Side-chain swaps in a nanobody against a DUF2769 protein

The target is a DUF2769 domain-containing protein from Methanomicrobiales. Its site combines helices and loops, with nonpolar side chains lying among charged ones. All structures and effects on binding described here come from computation, not from experiment.

Target sequence: MDKFEQFAQDLMQMPLAARIDALKAERAKCICMNCPTYTKCAENFDQGFFCFTGMSIICIDHEVECLCPKCPVPQDTGLKHTAFYCTRGNEKERRYDQSLAGKEK

Starting nanobody sequence: QVQLQESGGGLVQAGGSLRLSCAASERTFYILYMGWYRQAPGKEREFVATIEDGGRTLYADSVKGRFTISRDNAKNTVYLQMNSLKPEDTAVYYCAALVLVGYDLERYWGQGTQVTVSS

Structure prediction before any mutation:
Amino acid sequence: MDKFEQFAQDLMQMPLAARIDALKAERAKCICMNCPTYTKCAENFDQGFFCFTGMSIICIDHEVECLCPKCPVPQDTGLKHTAFYCTRGNEKERRYDQSLAGKEK
Amino acid sequence: QVQLQESGGGLVQAGGSLRLSCAASERTFYILYMGWYRQAPGKEREFVATIEDGGRTLYADSVKGRFTISRDNAKNTVYLQMNSLKPEDTAVYYCAALVLVGYDLERYWGQGTQVTVSS
């Protein structure tokens, strides 16, 4: 069980209010709005926190540069796929896709 | 699963007012924010307004001063008061919500309600 799997398990053991506070605290650290790949469309749709919310809907369709390696959220939560969640999907989804490819289980 | 149901759309003359409502069907999930988007024929869907669970609002520049978003947390319902309507406001208006399910953050969309502003 890696750091993210432990983080997810800990969240599910929390009361709902604590879980919401924990996720809001991580979202507050998000720097996606400063990323070169982030668009005015995404800002107008209040999109962000893509590592948890998943791929951008209609607003981000190409990759320029990614700030995820500099973002506190991956370190705090143990994210394994460290780039371009906005165009490639969230952490949970990408882990599932990887497991279907037969590399992990 | 959260279902969002819009209501309040219709036909109105320019300068008129409408009030849209959107109710979330499931009360056991926590809704971090709700909002309104719109799509005119042949155009891309665009942001109109959002309101967070704490009451903080954000508006598109094109509607500031004319539209007001509000939220009844007890009913998981969001309202959009639309005043000084213009033909350019003609669109299908969609409700959206960001919902916590377990530790997942999921975005849900309603079916849309038509707003038509005649000149």

Numbering runs sequentially along each chain, without an antibody scheme, and CDR1 to CDR3 are the binder's variable loops. Each variant is compared with the parent sequence, meaning the best design so far.

1. In CDR3, binder Y103 rests against target A8, L11, M12 and K92. Is Y to E at position 103 a help, a hindrance or neither? A hindrance to predicted binding. The variant has no reliable placement, probably because a charged carboxylate suits this largely nonpolar patch poorly.

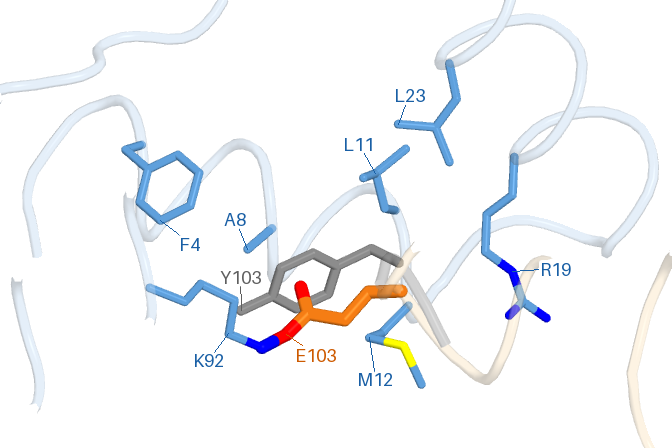
Y to E at position 103, with the old side chain gray, the new one orange, and target residues including A8, L11, M12 and K92 blue. The close-ups each come from a single predicted structure, whose polar contacts are dashed; the text counts only contacts that most of the models share.

2. Binder L100, also in CDR3, touches target I20 and L23. True or false: would L to D at position 100 favor binding? False; it is predicted to disfavor it. No dependable pose emerges, and burying a charge against two aliphatic side chains is likely costly.

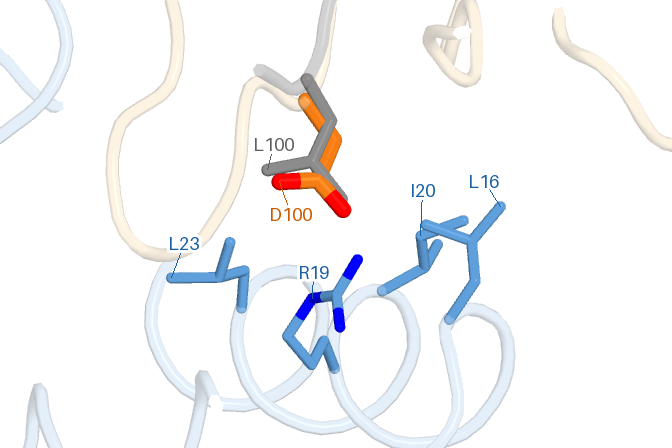
L to D at position 100, with target L16, R19, I20 and L23.

3. Binder L32 in CDR1 only grazes target K24. Is it true that L to G at position 32 would impair recognition? True, modelled recognition suffers. The pose is uncertain, and so faint a contact hardly explains the loss. Glycine may loosen the loop.

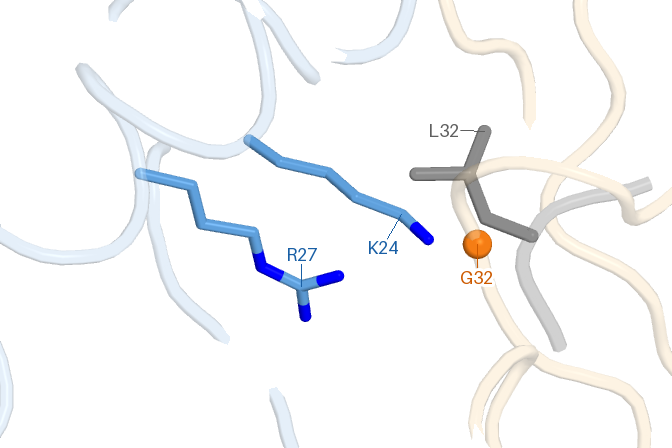
L to G at position 32, overlaid on the parent's pose, with target K24 and R27.

4. Binder L105 in CDR3 lies against target F49, F52 and T53. Would the variant with L to K at position 105 bind the target better or worse than the parent sequence? Worse, by prediction. The new contacts are unresolved, but lysine's charge is presumably unwelcome on this phenylalanine-rich loop.

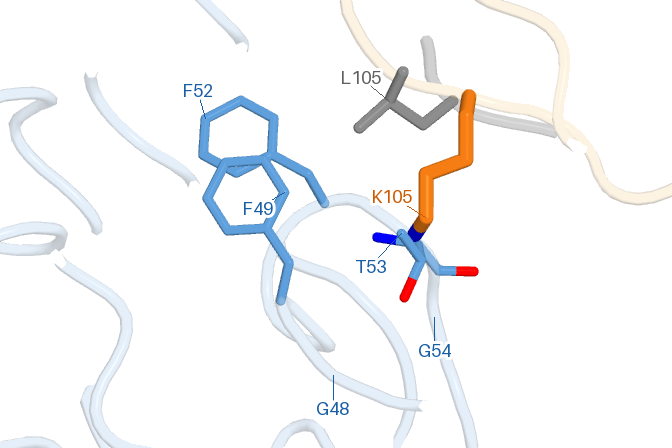
L to K at position 105, with target F49, F52 and T53.

5. Does Y to I at position 103, replacing the ring that meets target A8, L11, M12 and K92, tend to improve or spoil binding? It seems to do neither in the model, so the parent sequence stays. Isoleucine keeps A8, L11 and M12 but not K92, and binder L100 loses target I20. The retained nonpolar packing may be enough.

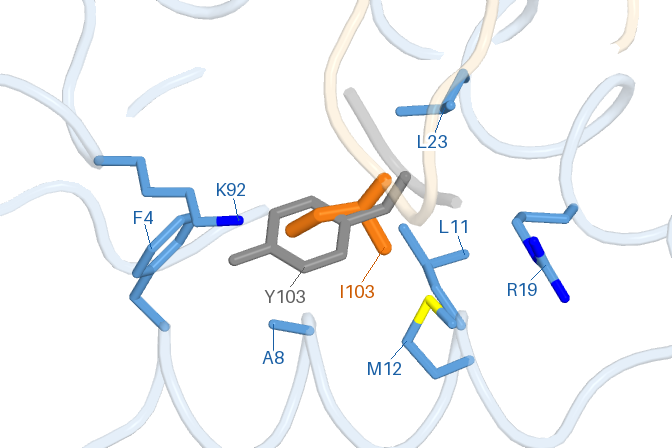
Y to I at position 103, with target A8, L11, M12 and K92.

6. With binder Y103 still on that helical patch, is Y to R at position 103 harmful or helpful to the complex? Harmful, as computed. The variant cannot be placed with confidence. Since glutamate also fares worse, the patch appears to disfavor either charge.

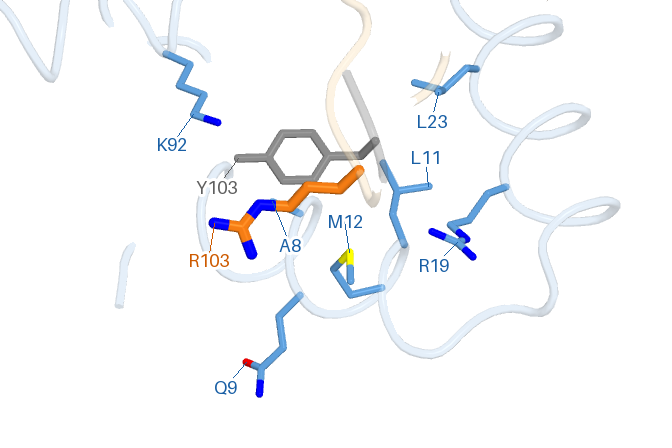
Y to R at position 103, with target A8, L11, M12, R19 and K92.

7. Binder D53 in CDR2 forms a salt bridge with target K24. What is the verdict on D to Y at position 53: help, hindrance or neither? A predicted hindrance. No clear pose results, plausibly because bulky, neutral tyrosine cannot replace the charge pairing.

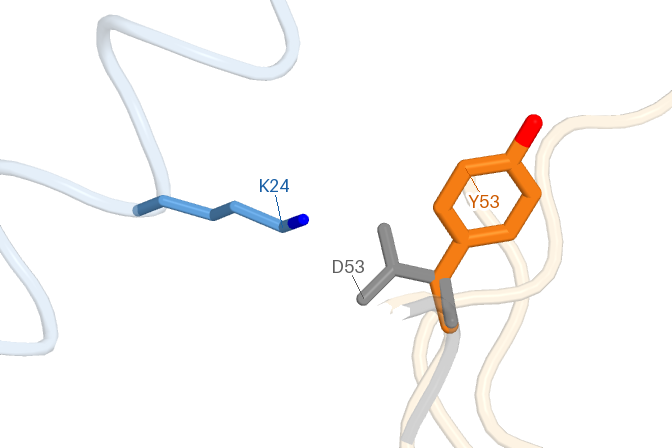
D to Y at position 53, overlaid on the parent's pose, with target K24.

8. Binder G54 in CDR2 makes no lasting contact with the target. True or false: would G to R at position 54 favor binding? False; predicted binding is about the same, and glycine stays. The pose is uncertain, leaving no evidence that arginine finds a partner.

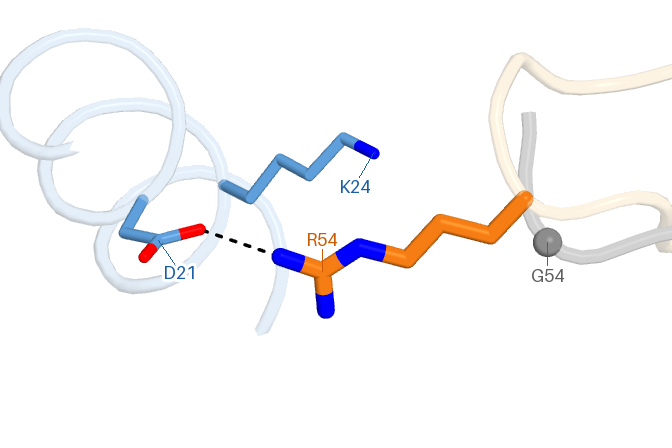
G to R at position 54, with target D21 and K24.

9. Is it true that L to T at position 105, removing the leucine beside target F49, F52 and T53, would impair recognition? True, recognition is expected to suffer. The model settles on no firm arrangement. Threonine is probably too short and polar to cover the aromatic rings.

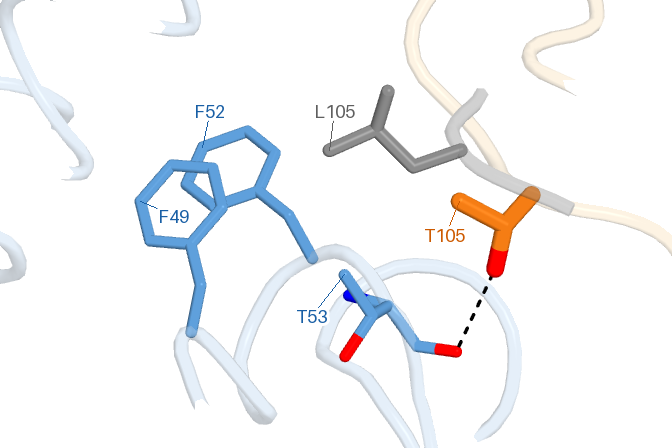
L to T at position 105, with target F49, F52 and T53.

10. Binder L100 still meets target I20 and L23. Would the variant with L to Y at position 100 hold the target more or less tightly than the parent sequence? Less tightly, in the prediction. No trustworthy contacts can be assigned, though the larger, rigid ring may crowd the target helix.

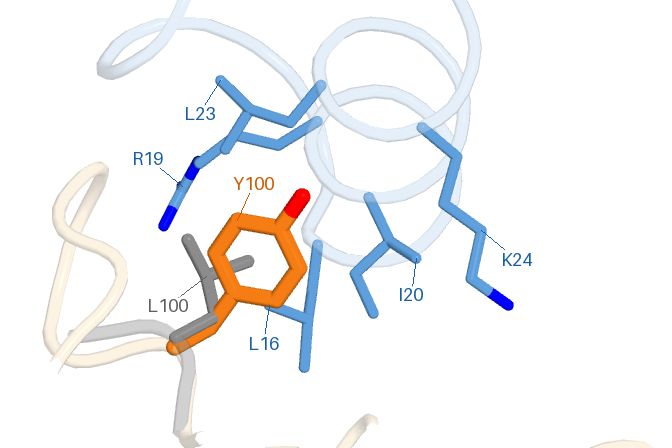
L to Y at position 100, overlaid on the parent's pose, with target R19, I20 and L23.

11. Binder Y30 in CDR1 leans on target L16 and I20. Does Y to Q at position 30 tend to improve or spoil binding? It tends to spoil predicted binding. Placement is unreliable, and a polar amide likely covers these nonpolar residues less well than a ring.

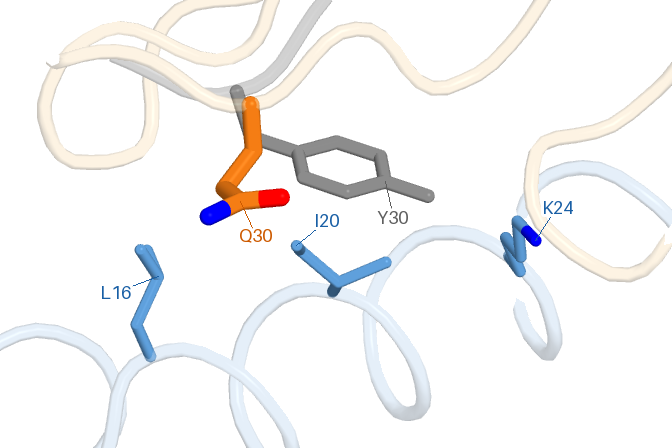
Y to Q at position 30, with target L16, I20 and K24.

12. Is L to M at position 105, again replacing the leucine on target F49, F52 and T53, harmful or helpful? Helpful, by prediction, and this variant becomes the parent sequence. Methionine keeps those contacts and adds target L23, probably through its longer, flexible reach. Binder R56 gains a salt bridge to target D46, and binder R107 a hydrogen bond to the backbone of target T53. However, binder L100 loses target I20, and binder E52 now sits near the like-charged D46.

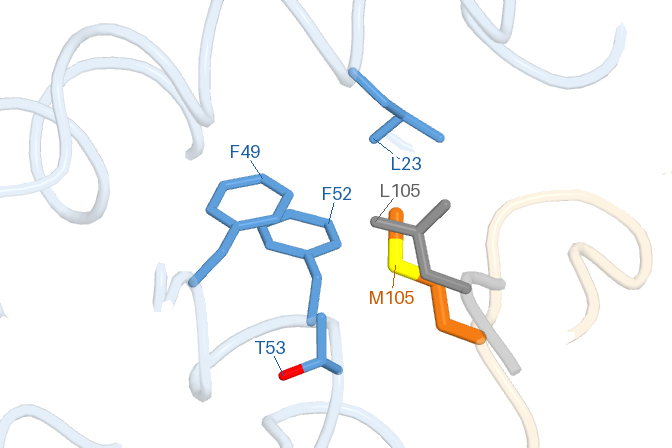
L to M at position 105, with target L23, F49, F52 and T53.

13. Binder L100 now rests on target L23 alone. In this setting, is L to Y at position 100 a help, a hindrance or neither? A large hindrance to predicted binding. Again no convincing pose appears, suggesting that tyrosine fits poorly here in either parent.

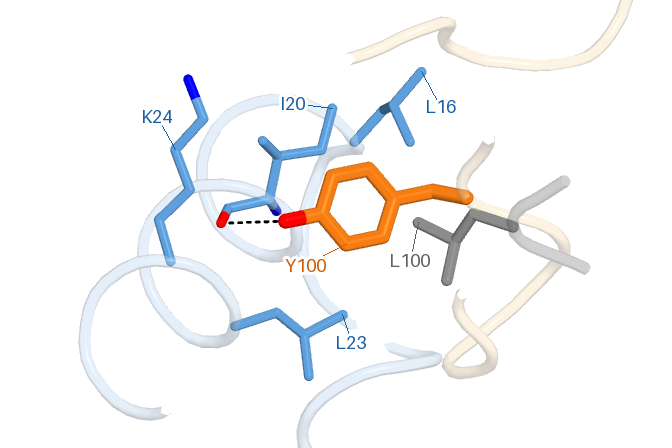
L to Y at position 100, with target L16, I20, L23 and K24.

14. Binder Y103 currently contacts target F4, A8, L11, M12 and K92. True or false: would Y to M at position 103 favor binding? False; it disfavors modelled binding. Methionine trades target K92 for F52, binder L100 moves from target L23 to I20, and binder R107 loses hydrogen bonds to the target backbone at T53 and M55. Isoleucine gives up K92 without penalty in the earlier parent, so these wider changes may be the cause.

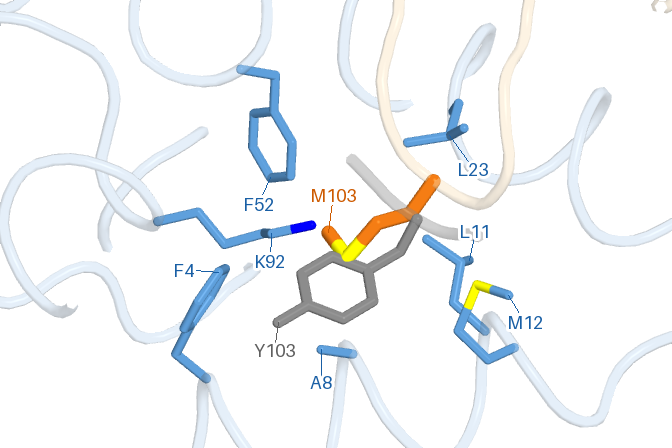
Y to M at position 103, with target F4, A8, L11, M12, F52 and K92.

15. Binder E52 in CDR2 lies close to target D46. Is it true that E to N at position 52 would impair recognition? Not true; predicted recognition improves, and the swap joins the parent sequence. Asparagine nestles against target F45 and hydrogen-bonds to its backbone. The pose shifts: binder Y33 gains target F45 and I57, and binder R45 forms a salt bridge with target E104. Binder Y30, F47 and D53 lose target L16, F45 and K24, respectively. Relief of charge repulsion and the new contacts likely outweigh those losses.

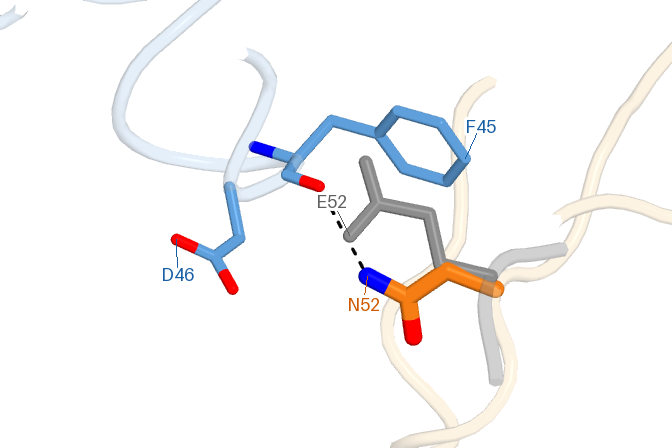
E to N at position 52, with the old binder overlaid on the new pose beside target F45 and D46.

16. Binder M105 now touches target T53 and shares a backbone-to-backbone hydrogen bond with target F52. Is M to F at position 105 harmful or helpful? Helpful, as computed, and the swap is carried forward. Phenylalanine keeps both interactions, presses against F52 and adds a backbone hydrogen bond to target N90. Binder D104 gains packing with target F52 and binder E106 with target K92, while the salt bridge from binder R45 disappears. The ring probably fills this partly aromatic surface more fully.

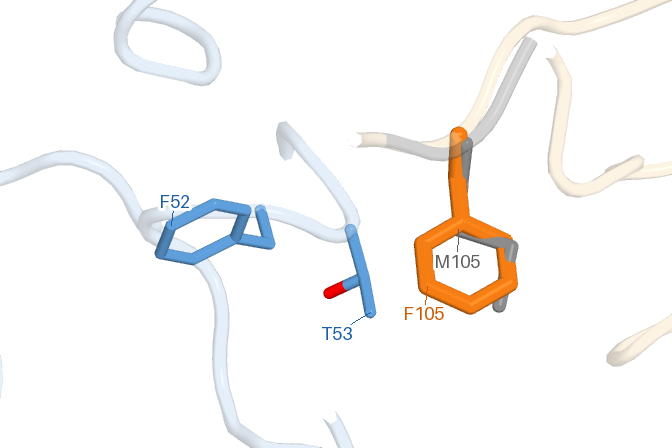
M to F at position 105, with target F52 and T53.

17. Binder I51 in CDR2 just brushes target F45. Does I to V at position 51 tend to improve or spoil binding? It seems to do neither in the prediction, and isoleucine stays. Valine's contact is equally slight, so the missing carbon probably matters little.

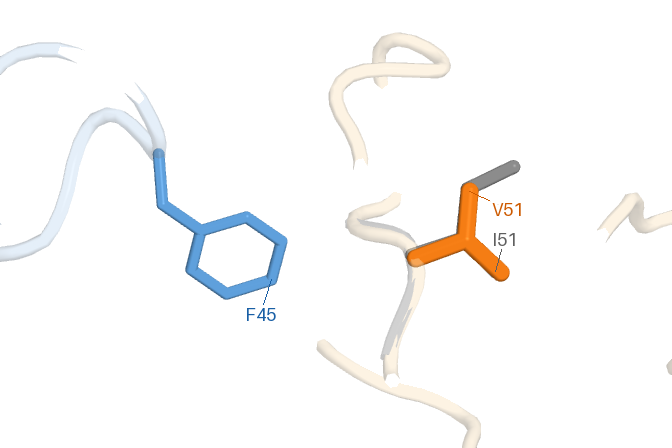
I to V at position 51, with target F45.

The best design overall carries E to N at position 52 and L to F at position 105, the latter by way of methionine. Its predicted binding is far better than that of the start, and its interface is modelled with moderate confidence.

Final nanobody sequence: QVQLQESGGGLVQAGGSLRLSCAASERTFYILYMGWYRQAPGKEREFVATINDGGRTLYADSVKGRFTISRDNAKNTVYLQMNSLKPEDTAVYYCAALVLVGYDFERYWGQGTQVTVSS

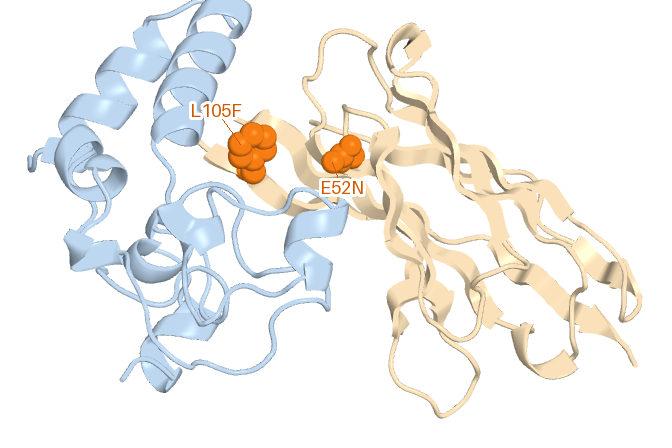
The whole final complex, with the target pale blue, the binder pale orange and the side chains that differ from the start as orange spheres.

What does this target want from a binder? The predictions favor a CDR3 with well-fitted hydrophobic side chains. Position 105 does best with phenylalanine against target F52 and T53. Position 103 suits tyrosine against target F4, A8, L11, M12 and K92, with isoleucine comparable in the starting design. Position 100 favors leucine beside target L23. Around them, binder D104 and E106 form salt bridges with target K92, although no swap tests their worth.

In the other loops, the predictions favor neutral asparagine at position 52, beside target F45 and D46. They also favor keeping binder Y30, L32 and D53, though these are tested only before the pose shifts. The swaps at positions 51 and 54 make little difference.

The computed results argue against aspartate or tyrosine at position 100, either charge or methionine at 103, lysine or threonine at 105, and an acidic side chain at 52 facing target D46.